# Replacements in a Nanobody Against a Helix-Turn-Helix Regulator

## The target and its site

The target is a helix-turn-helix transcriptional regulator from Actinomycetes, a kind of protein that typically binds DNA; the sequence shown may be only one domain of it. The binder is a nanobody. Every structure and outcome below comes from computer modelling, and none has been tested in the laboratory.

Target sequence: MSTTVEPLTVTARRWAHGWELIISEDDATQVRSLAHARQQVRDYLDTIDPDTDHSEVEIRLIPEEGADQIEQARRARQEAEAAEAQAAQAIREVVADLRHRRGYSITDTAALLGLSRGRISQLEQARSRAA

Starting nanobody sequence: QVQLVESGGGSVQAGGSLRLSCAASGQTDDIFIMGWFRQAPGKEREGVAALSVGTGRTYYADSVKGRFTVSLDNAKNTVYLQMNSLKPEDTALYYCAAQTNPFFRLGSPSLYDYWGQGTQVTVSA

Co-folded model of the target and the binder:
Amino acid sequence: MSTTVEPLTVTARRWAHGWELIISEDDATQVRSLAHARQQVRDYLDTIDPDTDHSEVEIRLIPEEGADQIEQARRARQEAEAAEAQAAQAIREVVADLRHRRGYSITDTAALLGLSRGRISQLEQARSRAA
Amino acid sequence: QVQLVESGGGSVQAGGSLRLSCAASGQTDDIFIMGWFRQAPGKEREGVAALSVGTGRTYYADSVKGRFTVSLDNAKNTVYLQMNSLKPEDTALYYCAAQTNPFFRLGSPSLYDYWGQGTQVTVSA
């Protein structure tokens, strides 16, 4: 489930023996490898604020270098996922229009959309249940 | 095992300056943070400034920002606190502290493993 809550942003600063993880202006921890960074930040939070459950906190790691490129890649993936969802919805709407409003056969609808007859039937079935 | 020795405390008029030093010895390779706390009579010990030994990142309490500067001499394992524009409110016993535990928060003395004996700073009005 995608969260709408702002994730905790942690800045990672490289040094000779690992990474310093800057959680806020006055809060920090460190790891030798970023593979352990999210757990280390949760352990930090559990140590500082033990009365709060931090298991669900989303942690975004941002390095001092390369942060813009990482953010751009993340945004591009999110946009692609949204575009795929929009395309799937558009196809369901076209099938409904061709089949029911215009009265085209399954065979003709499949030919127009470049899909199999079975796929048209599945899309009609899924739309009916959702509606 | 880490030993911390402070020096440089004393008396000064308001507006003056002092420089505190804290020399670390022993097993200093594992130190994550070196920092300064202070405690005035009748008050809680408070974090003043700290420095990450690995990255050199510095941290300051709001009450001292722009007036105090923490720095490190890696060759001597010595951290300094340059205190400028001193105020009577800065009067306190100043402690050097160090931690090897990687969980840092400026105002949390319980996170620090090692403490010096303290050096007195007195600022006259």
């Amino acid at each position: 489930m995608s969260t709408t809550v702002e994730p905790l942003t942690v800045t990672a600063r490289r040094w000779a023996h690992g990474w310093e993880l800057i959680i806020s202006e006055d809060d920090a921890t460190q790891v030798r490898s970023l593979a352990h960074a999210r757990q280390q930040v949760r352990d930090y939070l559990d140590t500082i604020d033990p009365d709060t459950d931090h298991s669900e906190v989303e942690i975004r790691l941002i390095p001092e270098e390369g942060a813009d490129q990482i953010e751009q890649a993340r945004r591009a993936r999110q946009e692609a996922e949204a575009a795929e969802a929009q395309a799937a919805q558009a196809i369901r709407e076209v099938v409904a229009d061709l089949r029911h409003r215009r009265g085209y056969s399954i065979t003709d609808t499949a030919a127009l959309l470049g899909l199999s007859r079975g796929r048209i039937s599945q899309l009609e079935q899924a739309r009916s249940r959702a509606a | 095992q880490v030993q911390l020795v402070e020096s440089g405390g004393g008396s000064v008029q308001a507006g003056g300056s002092l420089r505190l030093s804290c020399a670390a010895s022993g097993q200093t390779d594992d130190i994550f943070i070196m920092g300064w706390f202070r405690q005035a009579p009748g008050k809680e010990r408070e974090g003043v400034a700290a420095l990450s030994v690995g990255t050199g990142r510095t941290y300051y309490a709001d009450s001292v920002k722009g007036r105090f500067t923490v720095s490190l001499d890696n060759a001597k394992n010595t951290v300094y606190l340059q205190m400028n524009s001193l105020k009577p409110e800065d009067t306190a016993l100043y402690y050097c502290a160090a931690q090897t535990n990687p969980f840092f928060r400026l105002g949390s003395p319980s996170l620090y493993d090692y403490w010096g004996q303290g050096t007195q700073v007195t600022v006259s009005a």

Residues are numbered sequentially along each chain, not by an antibody scheme. The site on the target combines strand residues (Arg13, Glu20, Ile22, Ser24 and Asp27 to Gln30), a helical face (Gln40, Asp43, Tyr44, Thr47, Ile48) and a loop with Glu25 and Asp26. It is rich in acids, with nonpolar patches between them.

The nanobody's CDR3 does much of the work. Its Phe103 packs against the target's helix, Phe104 lies over Asp26, Asp27 and Ala28, Arg105 forms a salt bridge with Asp27, and Leu111 rests on Ile48. The backbones of Pro102, Phe104 and Leu106 hydrogen-bond to Thr29, Ala28 and Asp26. From CDR1 and CDR2, Phe32, Ser52, Thr55, Arg57 and Tyr59 reach the strands and loop, mostly around Glu20.

Each variant is compared with the parent sequence, meaning the best design so far. A variant predicted to be better becomes the next parent.

## L106V

What happens when Leu106, in CDR3, becomes the smaller valine?

The replacement is predicted to be neutral, and the parent sequence stays. Val106 keeps both of leucine's contacts with the target's Asp26: the backbone hydrogen bonds and the packing. Elsewhere, Lys65 loses its salt bridge with Glu25, and Phe104 no longer packs on Asp26 or Asp27. A likely reason for the small effect is that valine is still nonpolar.

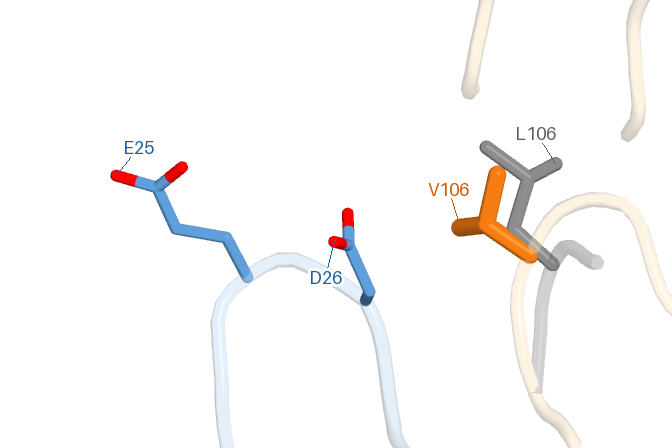
Close-up of L106V, with the old side chain gray, the new one orange and the target's Glu25 and Asp26 blue. Dashes in these pictures mark polar contacts in a single prediction; the discussion ignores those that don't recur across predictions.

## F104Y

Phe104 is also in CDR3. Does tyrosine, the same ring with a hydroxyl added, serve as well?

This variant is less likely to bind, by the model, so the parent sequence is kept. Phe104 packs on the target's Asp26, Asp27 and Ala28, and its backbone bonds to Ala28 and Tyr44. With Tyr104 the model settles on no placement it trusts, so the new contacts cannot be read. The added polar group may fit poorly where a purely nonpolar ring was packed.

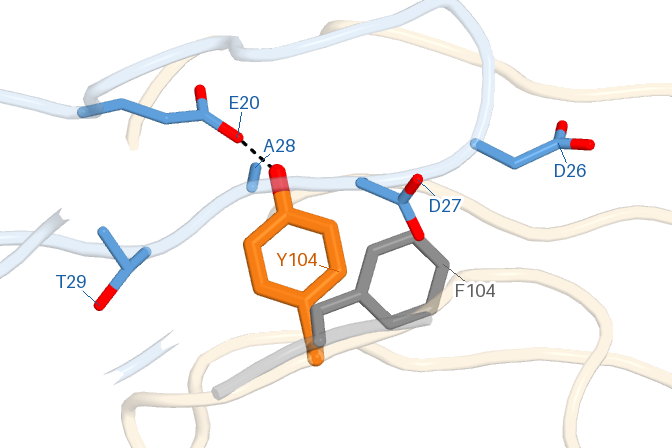
Close-up of F104Y, with the target's Glu20, Asp26, Asp27, Ala28 and Thr29.

## F103I

Can isoleucine, nonpolar but not aromatic, stand in for Phe103 in CDR3?

Expected affinity is about unchanged, and the parent sequence carries on. Phe103 packs on Gln40, Asp43, Tyr44 and Thr47 of the target's helix; Ile103 keeps only Tyr44 and Thr47. Pro102 now packs on Gln30, which may offset part of the loss. Nonpolar character seems to matter more here than an aromatic ring.

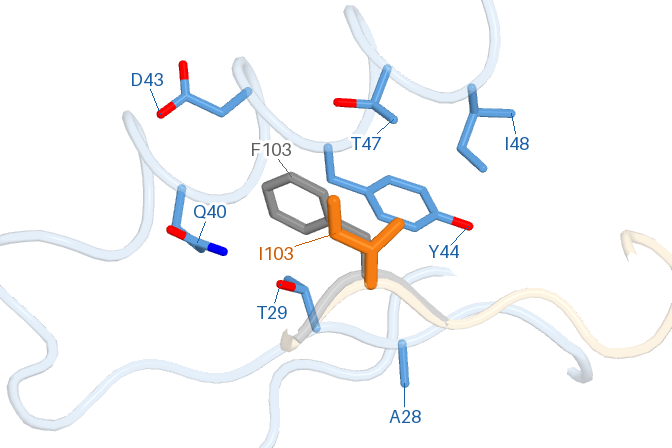
Close-up of F103I, with the target's Ala28, Thr29, Gln40, Asp43, Tyr44, Thr47 and Ile48.

## P109E

Pro109 lies further along CDR3. What does a flexible, negatively charged glutamate do in its place?

The modelled interface improves, and P109E joins the parent sequence. Yet neither Pro109 nor Glu109 has a steady contact with the target. Elsewhere Arg57 gains packing on Glu20, while Phe32 loses Thr29, Ser52 loses its hydrogen bond to Glu20, and Thr55 loses its packing on Arg13. These contacts do not explain the gain.

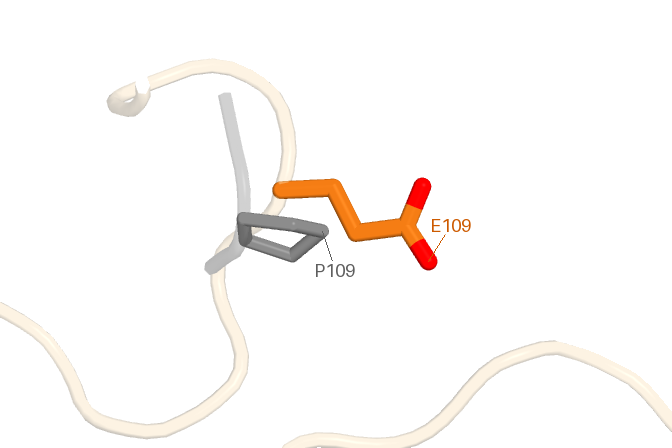
Close-up of P109E, where no target residue is close enough to be drawn.

## P102L

How does the design respond when Pro102, early in CDR3, becomes leucine?

It is predicted to be beneficial, and P102L is carried forward alongside P109E. The backbone hydrogen bond to the target's Thr29 is present before and after, and Thr55 gains a hydrogen bond to Glu20. Leucine's larger nonpolar side chain may help, but the contact changes are too few to settle the matter.

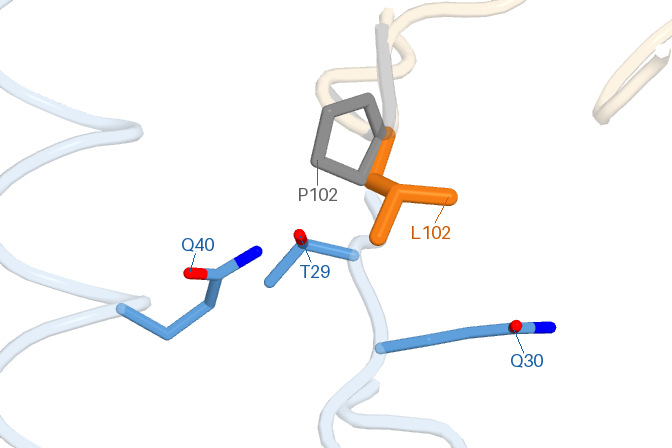
Close-up of P102L, with the target's Thr29, Gln30 and Gln40.

## R105Y

Arg105 sits in the middle of CDR3. Can tyrosine, large but uncharged, replace it?

The modelled interface deteriorates sharply, and the parent sequence is retained. Arg105 forms a salt bridge with the target's Asp27 and packs on Ile48. For Tyr105 the model gives no placement that can be relied on. The probable cause is lost positive charge: tyrosine cannot form a salt bridge with Asp27.

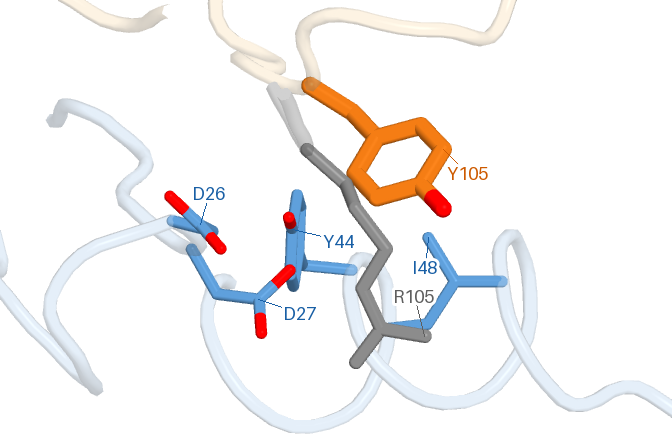
Close-up of R105Y, with the target's Asp26, Asp27, Tyr44 and Ile48.

## L111E

What if Leu111, near the end of CDR3, becomes glutamate?

The replacement is predicted to be strongly deleterious and is not kept. Leu111 packs on the target's Ile48, whereas Glu111 has only a marginal contact with Thr47. A charged side chain is a poor partner for a nonpolar isoleucine, which probably accounts for much of the drop.

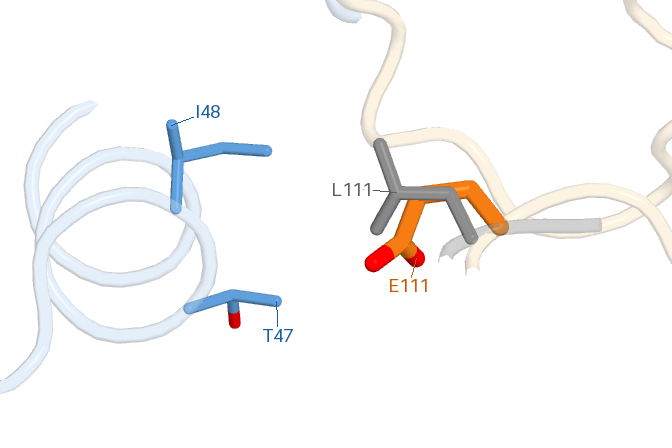
Close-up of L111E, with the target's Thr47 and Ile48.

## L106F

Position 106 again, now with a larger side chain: what does phenylalanine do there?

By the model, this variant is more likely to bind, and L106F enters the parent sequence. Phe106 keeps the backbone hydrogen bonds with the target's Asp26 and the packing on it. Elsewhere, Phe32 regains Thr29, Ser52 its hydrogen bond to Glu20, and Thr55 its packing on Arg13, while Arg105 loses its packing on Asp27. The larger nonpolar ring may favor this arrangement, though its own listed contacts are unchanged.

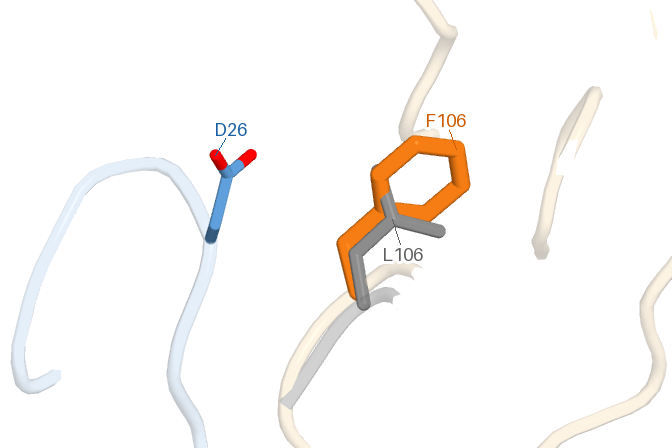
Close-up of L106F, with the target's Asp26.

## L102Y

Would tyrosine, aromatic and partly polar, suit position 102 in place of leucine?

Affinity is expected to fall steeply, so Leu102 remains in the parent sequence. Both residues have the same listed contacts: a backbone hydrogen bond to the target's Thr29 and packing on Gln30. The contacts therefore offer no explanation.

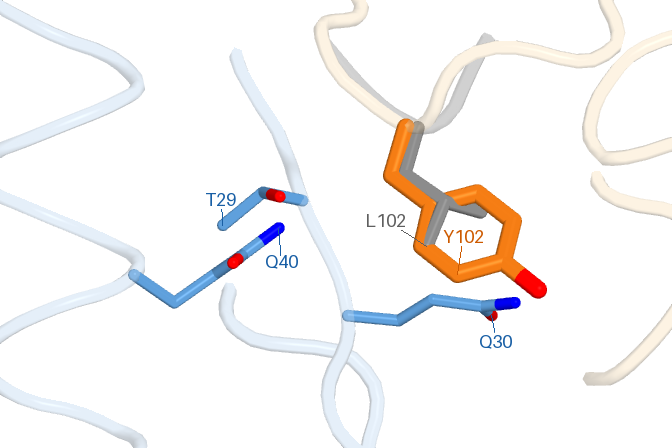
Close-up of L102Y, with the target's Thr29, Gln30 and Gln40.

## R105V

And if Arg105 becomes valine, small and nonpolar?

The variant is far less likely to bind, by the model, and the parent sequence stands. The arginine's salt bridge with the target's Asp27 and its packing on Ile48 are at stake, and the model finds no dependable placement for Val105. Like tyrosine, valine has no positive charge to offer Asp27, the likeliest reason for the fall.

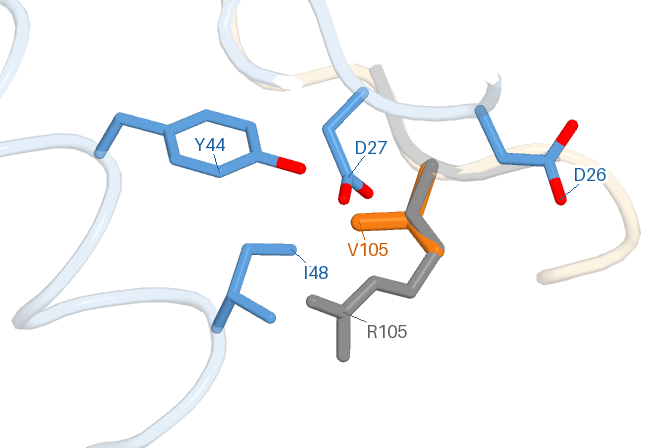
Close-up of R105V, with the variant laid onto the earlier design's pose and the target's Asp26, Asp27, Tyr44 and Ile48.

## Y59W

In CDR2, does it matter whether Tyr59 is replaced by the bulkier tryptophan?

Hardly, by the model: the predicted effect is neutral, and Tyr59 stays. Tyr59 packs on the target's Glu25 and Asp26, while Trp59 instead hydrogen-bonds to the backbone of Glu25. Arg57 gains a salt bridge with Glu20, but Phe32 loses Thr29, Ser52 its bond to Glu20, and Thr55 its packing on Arg13. Gains and losses may roughly cancel.

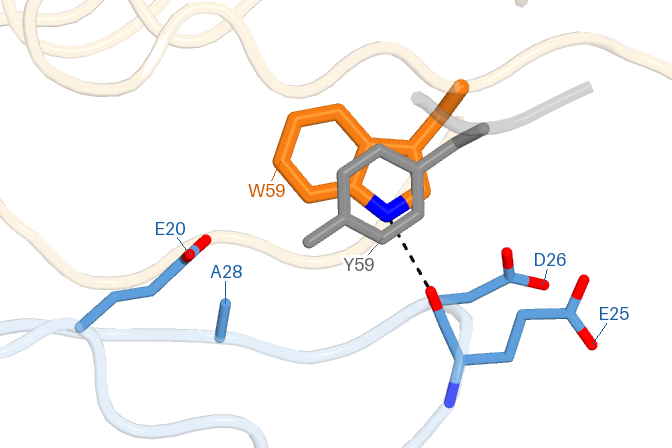
Close-up of Y59W, with the target's Glu20, Glu25, Asp26 and Ala28.

## S52Q

Can a longer polar side chain, glutamine, do more than Ser52 in CDR2?

No clear change is predicted, and the parent sequence is left as it was. Ser52 hydrogen-bonds to the target's Glu20; Gln52 bonds to both Glu20 and Gln30 and packs on Glu20. Arg57 also gains a salt bridge with Glu20. Against that, Phe32 loses Thr29, and Thr55 loses both its packing on Arg13 and its hydrogen bond to Glu20, so the new contacts may merely replace old ones.

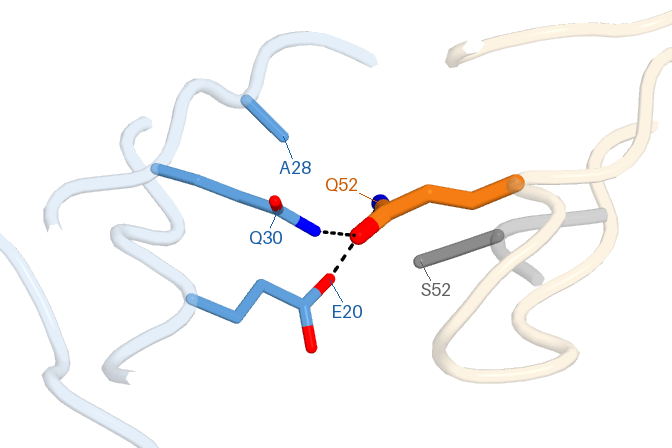
Close-up of S52Q, with the target's Glu20, Ala28 and Gln30.

## F103R

With Asp43 close by on the target, does a positively charged arginine suit position 103?

The replacement is expected to reduce affinity, and Phe103 is kept. Phe103 packs on the target's Asp43, Tyr44 and Thr47. Arg103 still packs on Tyr44 and Thr47 and adds a hydrogen bond to Thr47, but it loses Asp43 and forms no salt bridge there. Giving up a nonpolar side chain for a charged one probably costs more than the new bond returns.

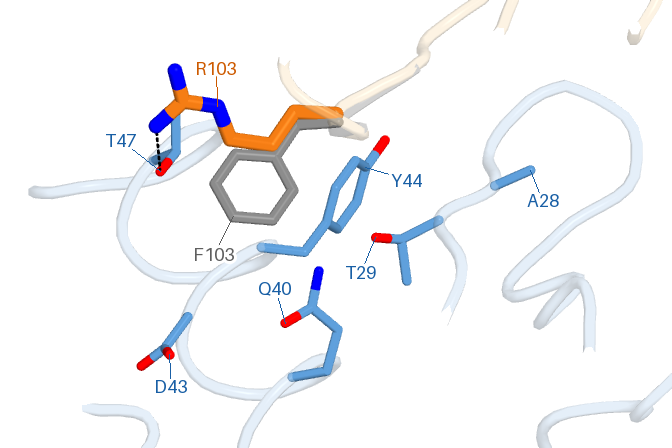
Close-up of F103R, with the target's Ala28, Thr29, Gln40, Asp43, Tyr44 and Thr47.

## L111Y

How does tyrosine, an aromatic residue, fare at position 111?

It is predicted to perform about as well as leucine, so the parent sequence does not change. Leu111 packs on the target's Ile48; Tyr111 packs on both Ile48 and Thr47. Tyrosine's ring can still cover the isoleucine, which plausibly keeps the variant level.

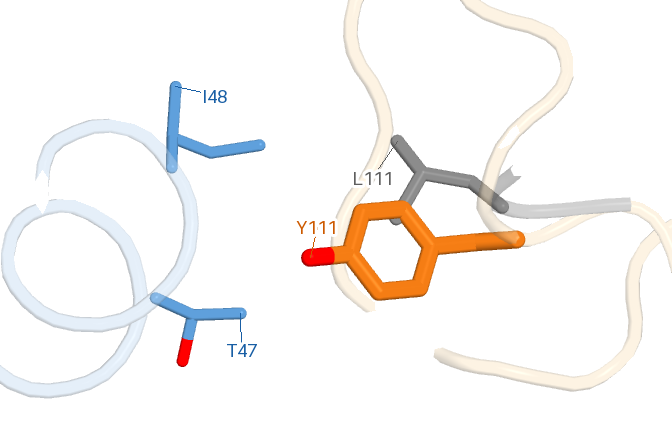
Close-up of L111Y, with the target's Thr47 and Ile48.

## L102E

What does a negative charge do at position 102, where leucine now sits?

The modelled interface deteriorates, and Leu102 is retained. Glu102 keeps the backbone hydrogen bond to the target's Thr29 and the packing on Gln30, and even adds a hydrogen bond to Gln30. The extra bond evidently does not compensate; the cost of placing a charge at the interface may outweigh it.

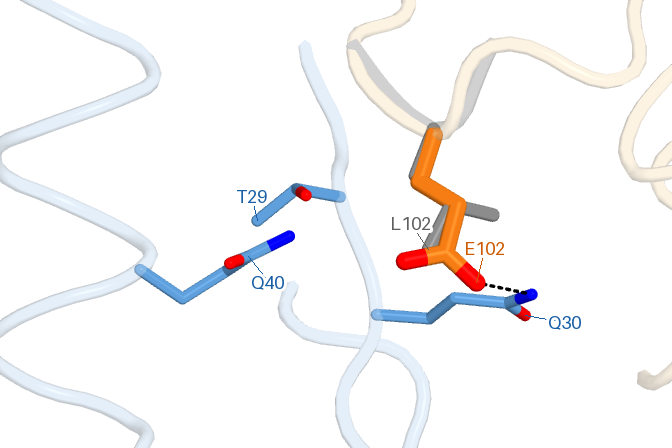
Close-up of L102E, with the target's Thr29, Gln30 and Gln40.

## The final design

The best design overall carries P109E, P102L and L106F. It is predicted to be far better than the starting nanobody, with moderate confidence in its modelled interface.

Final nanobody sequence: QVQLVESGGGSVQAGGSLRLSCAASGQTDDIFIMGWFRQAPGKEREGVAALSVGTGRTYYADSVKGRFTVSLDNAKNTVYLQMNSLKPEDTALYYCAAQTNLFFRFGSESLYDYWGQGTQVTVSA

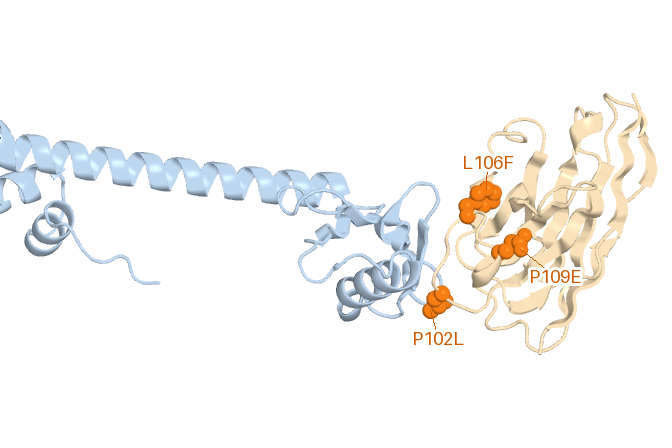
The whole final complex, with the target pale blue, the binder pale orange and the side chains that differ from the start shown as orange spheres.

## What this target wants from a binder

The predictions favor a CDR3 that pairs one well-placed positive charge with several nonpolar side chains. The charge belongs at position 105, where arginine meets the target's Asp27; both uncharged replacements are predicted to be far worse.

Around it, position 103 favors a nonpolar residue against the helix: phenylalanine and isoleucine are about equal, and arginine is worse despite nearby Asp43. Position 111 needs a side chain that can cover Ile48, as leucine and tyrosine do and glutamate does not. Position 104 favors phenylalanine over tyrosine, the only alternative tried. At position 106, beside Asp26, valine matches leucine, and phenylalanine is predicted to be better.

Position 102 is choosier. Leucine is favored over proline, tyrosine and glutamate, although all four keep the backbone hydrogen bond to Thr29, so contacts alone are a poor guide there. Glutamate at 109 is favored without touching the target, for reasons that remain open.

In CDR2, positions 52 and 59 tolerate the larger residues tried, with contacts around Glu20 and Glu25 shifting rather than accumulating. The main things to avoid are removing the charge at 105 and placing glutamate at 102 or 111. An added hydrogen bond, as at 102 and 103, is no assurance of a better predicted binder.